Client: What surface does this binder cover? The target is a YceI family protein from Ekhidna sp.: MALYIRVVLLLFITNSAYAQLHFHPERSSMKITGTSSLHDWEMTVNEFNVTGVITHTQVQNLKATIKAKSMESGKSIMDDKAYDAVQADDYPEIIFSAKTLQISGNSIVGKGNLVIGGESRVIDLDAVIVKSGTEMQIQGKVPLKMSDFNITPPTAMFGTLKTGDEVVIHYDIFLTK

The starting design is a 68-residue minibinder: GAFLAGLTPAERELRREAERIIPINDDEAYIARFPPPVREALRAMPTDTPEGREFQRSMIRMLLILKQ

Folding the sequences together gives this model.
């Protein structure tokens, strides 16, 4: 009797130390930037979602899901090339997942899997907590190479427009506990 | 025609928009406004026929729109 009551209380205490993250898509933003033979370019990610659990020291079971066809540059030629490059018809979502990320001061750091076009790669995450408490604001950048995901940088205009291999994902995420 | 057959639907849309640009009288002056890789690509296009020259001019117009 007394032993199982203590176990139940410990489970209740450990459960109360964990908080589900409530993502605020309307306040959050994500952009993808890169280069080309003509100019630097930017795409806005209009549809993405973030789920996970937070403790004092960790973010657990983090999953960020991007709808590939929600990437928009304002120019349909670029958008179509981006969708083809990530094979958006076959792989409609770009997914980042991490079992555990460490919270150290105002930093969230660790490794996760990024899947683009069916290709999975381990990447480093190094995000900054810009605001904490009941509401959290988390910012960061993910530099990557298209070639690391077996993506050939797109070309257009019979090869006169060539995109660079390096891209950066920029995120500004608002969450509540 | 054959030019349009080599373009994607999005490139055809861009070409139609580019055709509304006032004709280019000094092709080299416009080519010089682009970054070096684009200038080299444009200058490598065959322009020894009227069709080749018009193709290059269409490319210049479309790239001017995309540059903005």
């Amino acid at each position: 009797m007394a032993l199982y009551i203590r176990v139940v209380l410990l489970l209740f205490i450990t459960n109360s130390a964990y908080a589900q993250l409530h993502f605020h898509p309307e306040r959050s933003s994500m952009k993808i930037t890169g280069t080309s033979s003509l100019h630097d370019w930017e795409m806005t990610v209009n549809e993405f979602n973030v789920t996970g659990v937070i403790t004092h020291t960790q973010v657990q079971n983090l999953k960020a899901t991007i709808k590939a066809k929600s990437m928009e540059s304002g120019k349909s030629i670029m958008d179509d090339k981006a969708y083809d490059a990530v094979q958006a018809d076959d792989y409609p979502e770009i997914i980042f997942s991490a079992k555990t990320l460490q919270i150290s001061g105002n930093s969230i750091v660790g490794k996760g899997n990024l899947v683009i076009g069916g290709e999975s790669r381990v990447i480093d995450l190094d995000a900054v907590i810009v605001k904490s408490g009941t509401e959290m604001q988390i910012q960061g950048k993910v530099p990557l190479k298209m070639s690391d995901f077996n993506i050939t940088p797109p070309t257009a205009m019979f090869g006169t427009l060539k995109t660079g291999d390096e891209v950066v994902i920029h995120y500004d995420i608002f969450l509540t506990k | 025609g054959a030019f349009l057959a080599g373009l994607t639907p999005a490139e055809r849309e861009l070409r139609r928009e580019a055709e509304r640009i006032i004709p280019i009288n000094d092709d080299e002056a416009y080519i010089a406004r682009f970054p070096p890789p684009v200038r080299e690509a444009l200058r490598a296009m065959p322009t020894d026929t009227p069709e080749g020259r018009e193709f290059q001019r269409s490319m210049i117009r479309m790239l001017l729109i995309l540059k903005q």

Consultant: It covers a largely hydrophobic patch: target loop residues S37, L38, H39, K75, M157, F158 and T160, plus helical S76 and I77. All structures and outcomes here are computed, not measured.

Client: How does L63H rank against the starting design?

Consultant: The starting design is predicted to bind more strongly. Binder L63, in helix 4, packs against target M157, while the histidine variant has no reliable pose. A polar ring may suit that greasy contact less well here.

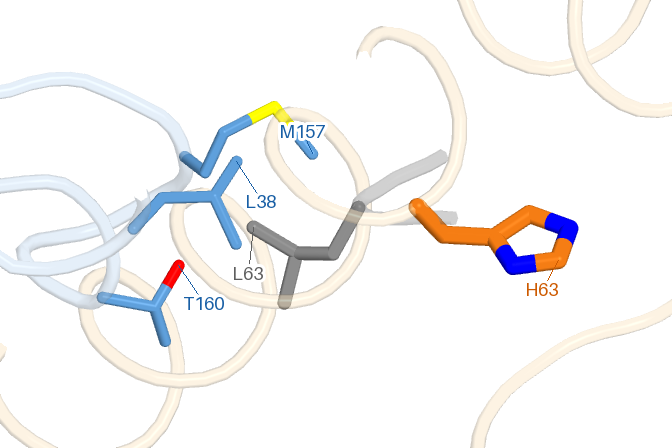
L63H laid onto the earlier pose near target L38, M157 and T160, with the old side chain gray, the new orange and target residues blue. Here and below, any dashes link polar atoms that lie close in one sampled model; the text goes by what most predictions agree on, which may be fewer bonds.

Client: Do F3Q, L7F and L63F together improve or worsen binding?

Consultant: They worsen predicted binding. Binder loop residues F3 and L7 rest on target F158, and L63 on target M157. The variant's placement is uncertain; lost hydrophobic contact or added bulk could be responsible.

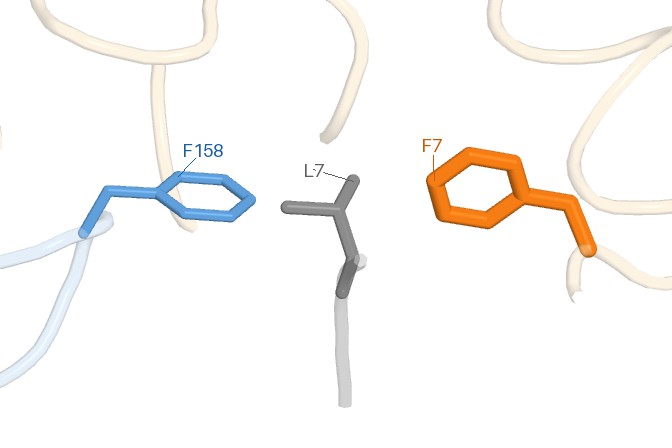
L7F laid onto the earlier pose beside target F158.

Client: Would you expect A10V to loosen the hold?

Consultant: No, the predicted hold is about unchanged. Binder A10, in helix 1, touches target S76 and I77. Valine may be tolerated, though its position is unresolved. We keep the starting design.

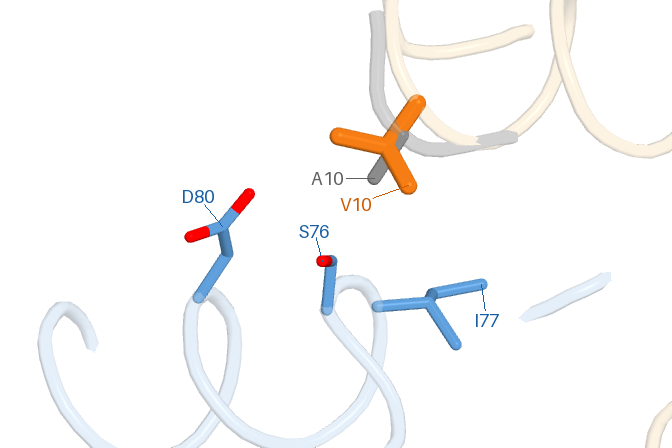
A10V near target S76, I77 and D80.

Client: Any benefit from L66Q?

Consultant: None; it is a predicted liability. Binder L66, in helix 4, packs against target M157 and makes backbone hydrogen bonds to target H39 and K75. The variant has no dependable pose, but glutamine keeps the backbone groups, so I suspect the loss of leucine's fit.

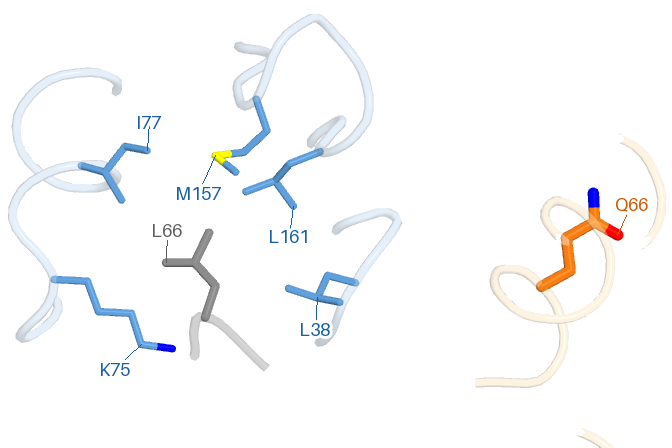
L66Q laid onto the earlier pose among target L38, K75, I77, M157 and L161.

Client: How do you rate M59L?

Consultant: Most likely beneficial, by prediction. In helix 4, methionine touches target M157, F158 and T160. Leucine keeps only M157, but binder E11 now packs against that residue too. The shorter, branched side chain may let the helices settle better. This becomes the current lead.

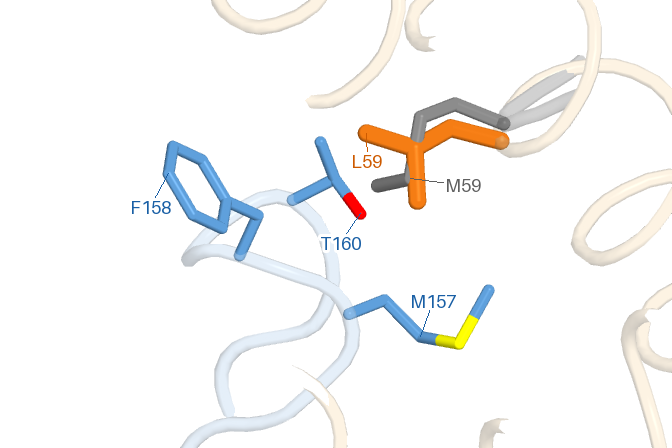
M59L beside target M157, F158 and T160.

Client: Which binds more strongly, A10S or the current lead?

Consultant: The current lead, by a large predicted margin. Binder A10 lies against target I77, and the serine variant cannot be placed with confidence. A hydroxyl may be costly there unless it finds a partner.

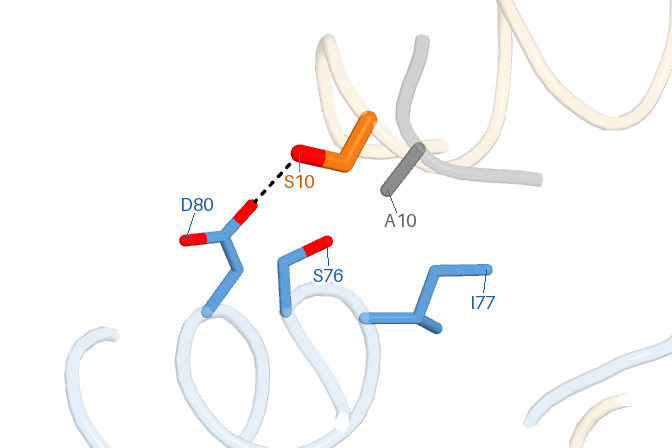
A10S near target S76, I77 and D80.

Client: Does E11K improve or worsen binding?

Consultant: It greatly worsens modelled binding. Binder E11, in helix 1, packs against target I77 and M157 and hydrogen-bonds to the M157 backbone. No clear pose emerges with lysine, which cannot accept a hydrogen bond and would bring positive charge toward target K75.

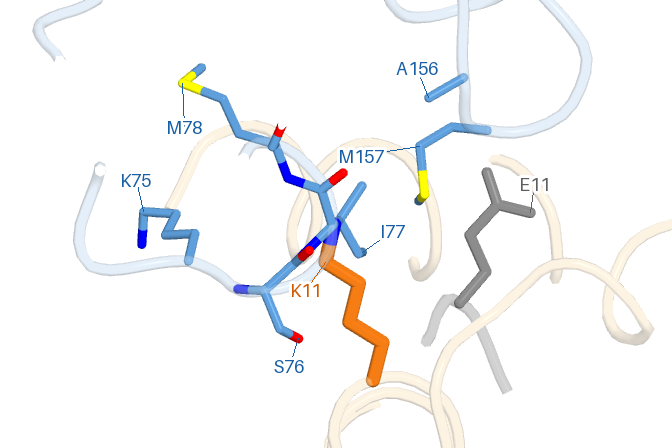
E11K laid onto the earlier pose near target K75, S76, I77, M78, A156 and M157.

Client: Would A10G, L14S and L42I loosen the hold?

Consultant: Yes, the predicted hold is much looser. Binder A10 and L14 cover target I77, while L42, in helix 3, grazes target T160. The new arrangement is uncertain. Stripping cover from I77 is a plausible cause, but no mutation is isolated.

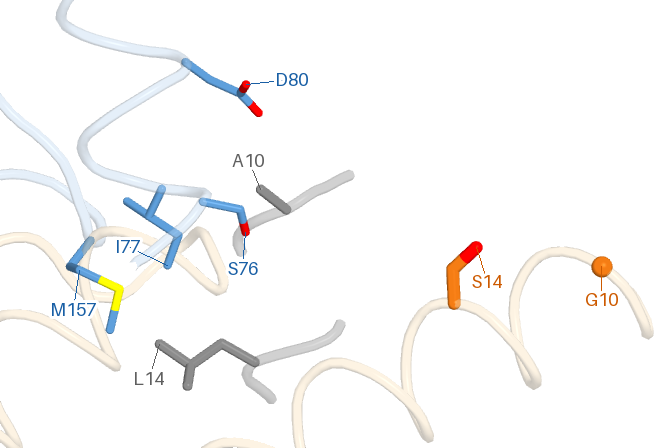
L14S and A10G laid onto the earlier pose near target S76, I77, D80 and M157.

Client: Any benefit from F55V, L59N and K67L?

Consultant: None; the set is predicted to weaken binding. These helix 4 positions touch target F158, M157 and L38, respectively, and the variant lacks a trustworthy pose. Shrinking binder F55 and making L59 polar could undo hydrophobic packing, though the effects cannot be separated.

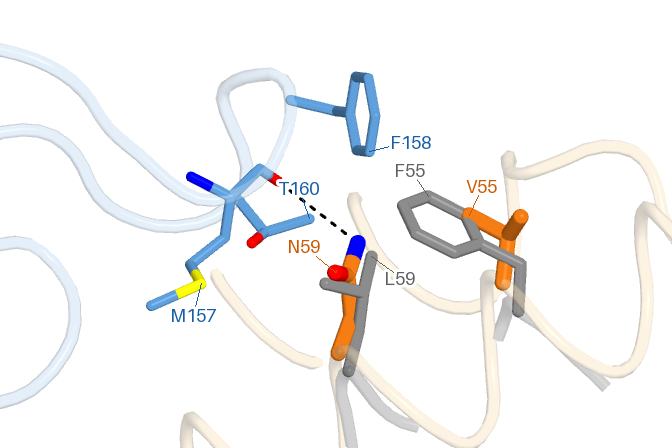
L59N and F55V near target M157, F158 and T160.

Client: What is your rating of F34L?

Consultant: Beneficial, according to the prediction. Binder F34, in a loop, packs against target L38, which leucine only brushes. However, binder L42 gains packing with target T160, L59 with target F158, and L63 with target L38. Removing the ring may let these neighbours close in. The current lead now carries M59L and F34L.

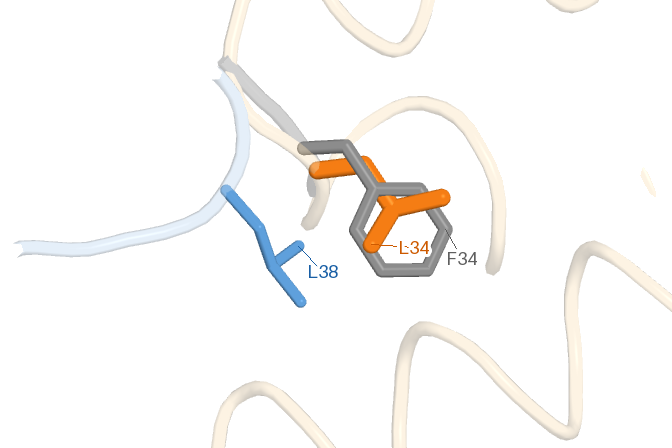
F34L beside target L38.

Client: How does L63H rank against this current lead?

Consultant: The current lead is predicted to bind far more strongly. Binder L63 now bridges target L38 and M157, whereas histidine again yields no settled pose. In this setting, it may bury polar atoms without compensation.

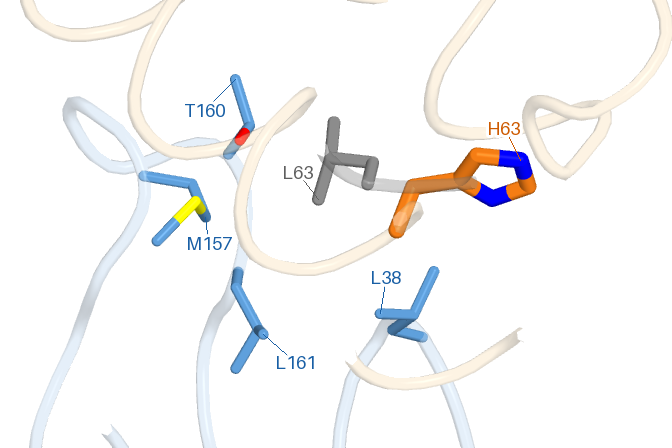
L63H laid onto the earlier pose among target L38, M157, T160 and L161.

Client: Is binding better or worse with F3Q alone?

Consultant: Worse, in the model. Binder F3 packs against target F158, but glutamine hardly reaches it, and binder E11 loses its hydrogen bond to the target M157 backbone. The aromatic contact may help hold helix 1 in place.

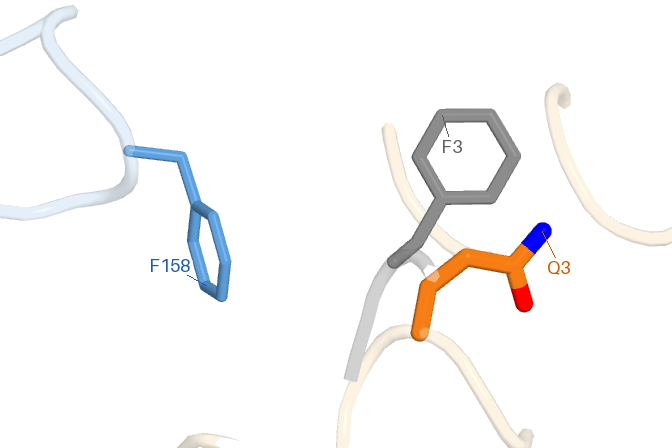
F3Q beside target F158.

Client: Do you expect P35L to loosen the hold?

Consultant: Yes, I expect a large loss. Binder P35 sits in a loop against target L38, and the variant's pose is undetermined. Leucine is also hydrophobic, so proline's compact shape or backbone restraint probably matters.

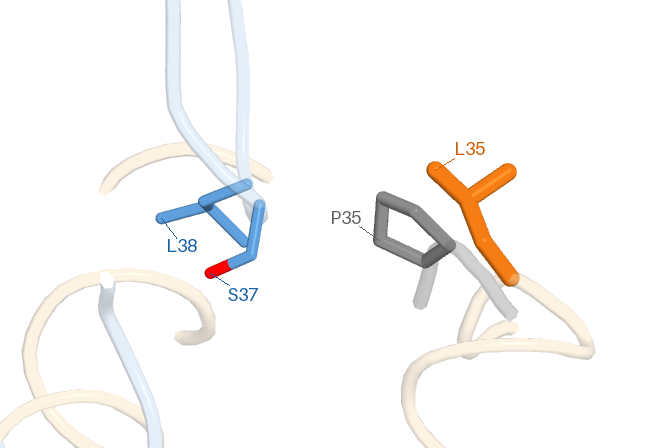
P35L laid onto the earlier pose near target S37 and L38.

Client: Is anything gained from E11D, L42A and L66F?

Consultant: No, together they are a severe predicted liability. Binder E11 contacts target I77, A156 and M157; L42 meets target T160; and L66 meets target K75 and M157. With no credible pose, I can only suggest that aspartate falls short of the backbone hydrogen bond, alanine leaves a gap, or phenylalanine crowds the site.

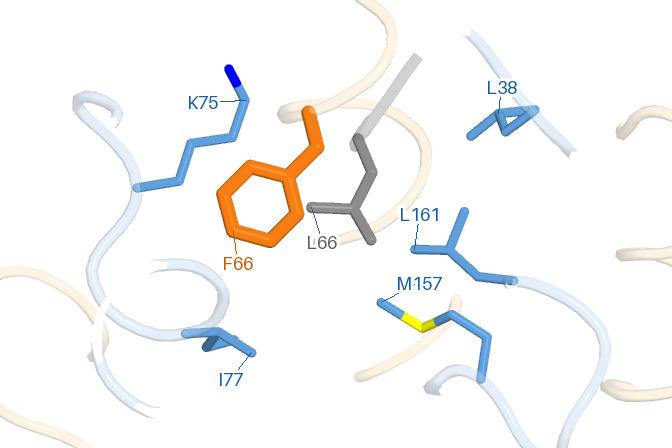
L66F among target L38, K75, I77, M157 and L161.

Client: How would you rate Y30A?

Consultant: Most likely beneficial for predicted binding. Neither tyrosine nor alanine at this helix 2 position makes steady contact with the target, so the contacts do not explain it. Y30A joins the current lead.

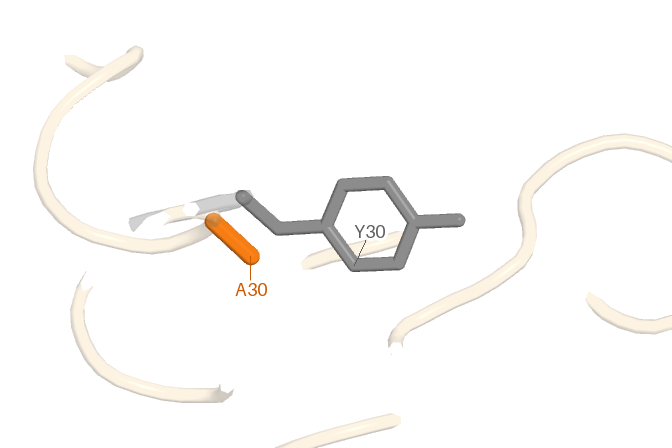
Y30A, with no target residue close enough to draw.

Client: Which is stronger, the current lead or a variant adding A10S, L63H and K67L?

Consultant: The variant is predicted to be stronger and takes over. Binder A10 only skims target I77 and D80; serine packs against target S76 and I77 and hydrogen-bonds to D80. Binder H63 keeps leucine's contacts with target L38, M157 and L161, adding packing and a hydrogen bond with T160. Binder L67 retains lysine's contact with target L38 and adds H39.

Elsewhere, binder E11 gains a salt bridge with target K81 and packing with A156, and binder L66 reaches target L38. Binder L14 loses target M157, binder P37 loses target S37, and L66 loses its backbone bond to target H39.

Client: Yet A10S and L63H each rank worse alone.

Consultant: Yes, in earlier backgrounds. Here both polar groups find partners, which may offset their burial. No single mutation can take the credit, and Y30A may also contribute to the difference.

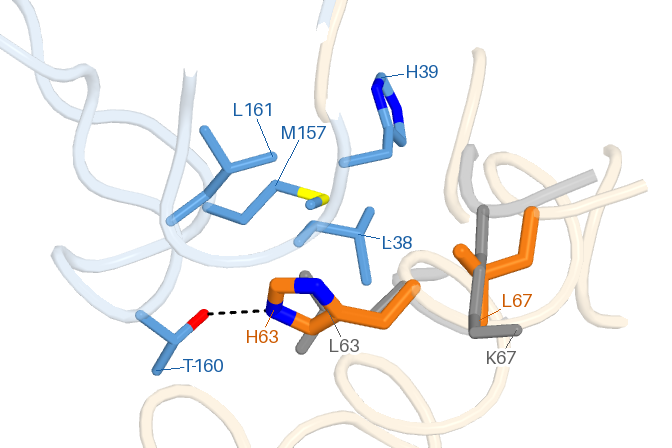
L63H and K67L among target L38, H39, M157, T160 and L161.

Client: Which design is best overall?

Consultant: The one carrying A10S, Y30A, F34L, M59L, L63H and K67L. It is predicted to bind far better than the start, with a confidently modelled interface: GAFLAGLTPSERELRREAERIIPINDDEAAIARLPPPVREALRAMPTDTPEGREFQRSLIRMHLILLQ

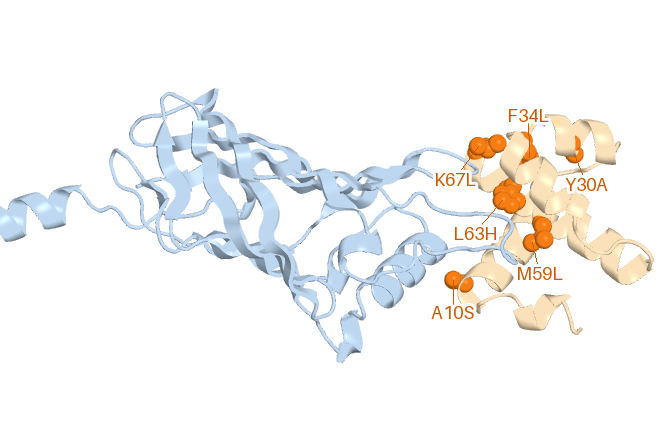
The final complex, with the target pale blue, the binder pale orange and side chains differing from the start as orange spheres.

Client: What does this target want from a binder?

Consultant: The predictions favor well-fitted hydrophobic cover around target M157, F158, L38 and I77. That means phenylalanine at binder position 3, leucine at 59 and 66, proline at 35, and leucine rather than phenylalanine at 34. Binder L7, L14, L42 and F55 add packing, though none is tested alone. Alanine is favored over tyrosine at 30, for unclear reasons.

They also favor polar groups with partners, especially binder E11, which reaches the target M157 backbone and K81. Binder S10 and H63, bonding to target D80 and T160, are favored only together, alongside L67 in the final background. Avoid reversing the charge at 11, placing glutamine at 3 or 66, swapping the loop proline for leucine, or putting a polar group against the hydrophobic patch without a hydrogen-bond partner.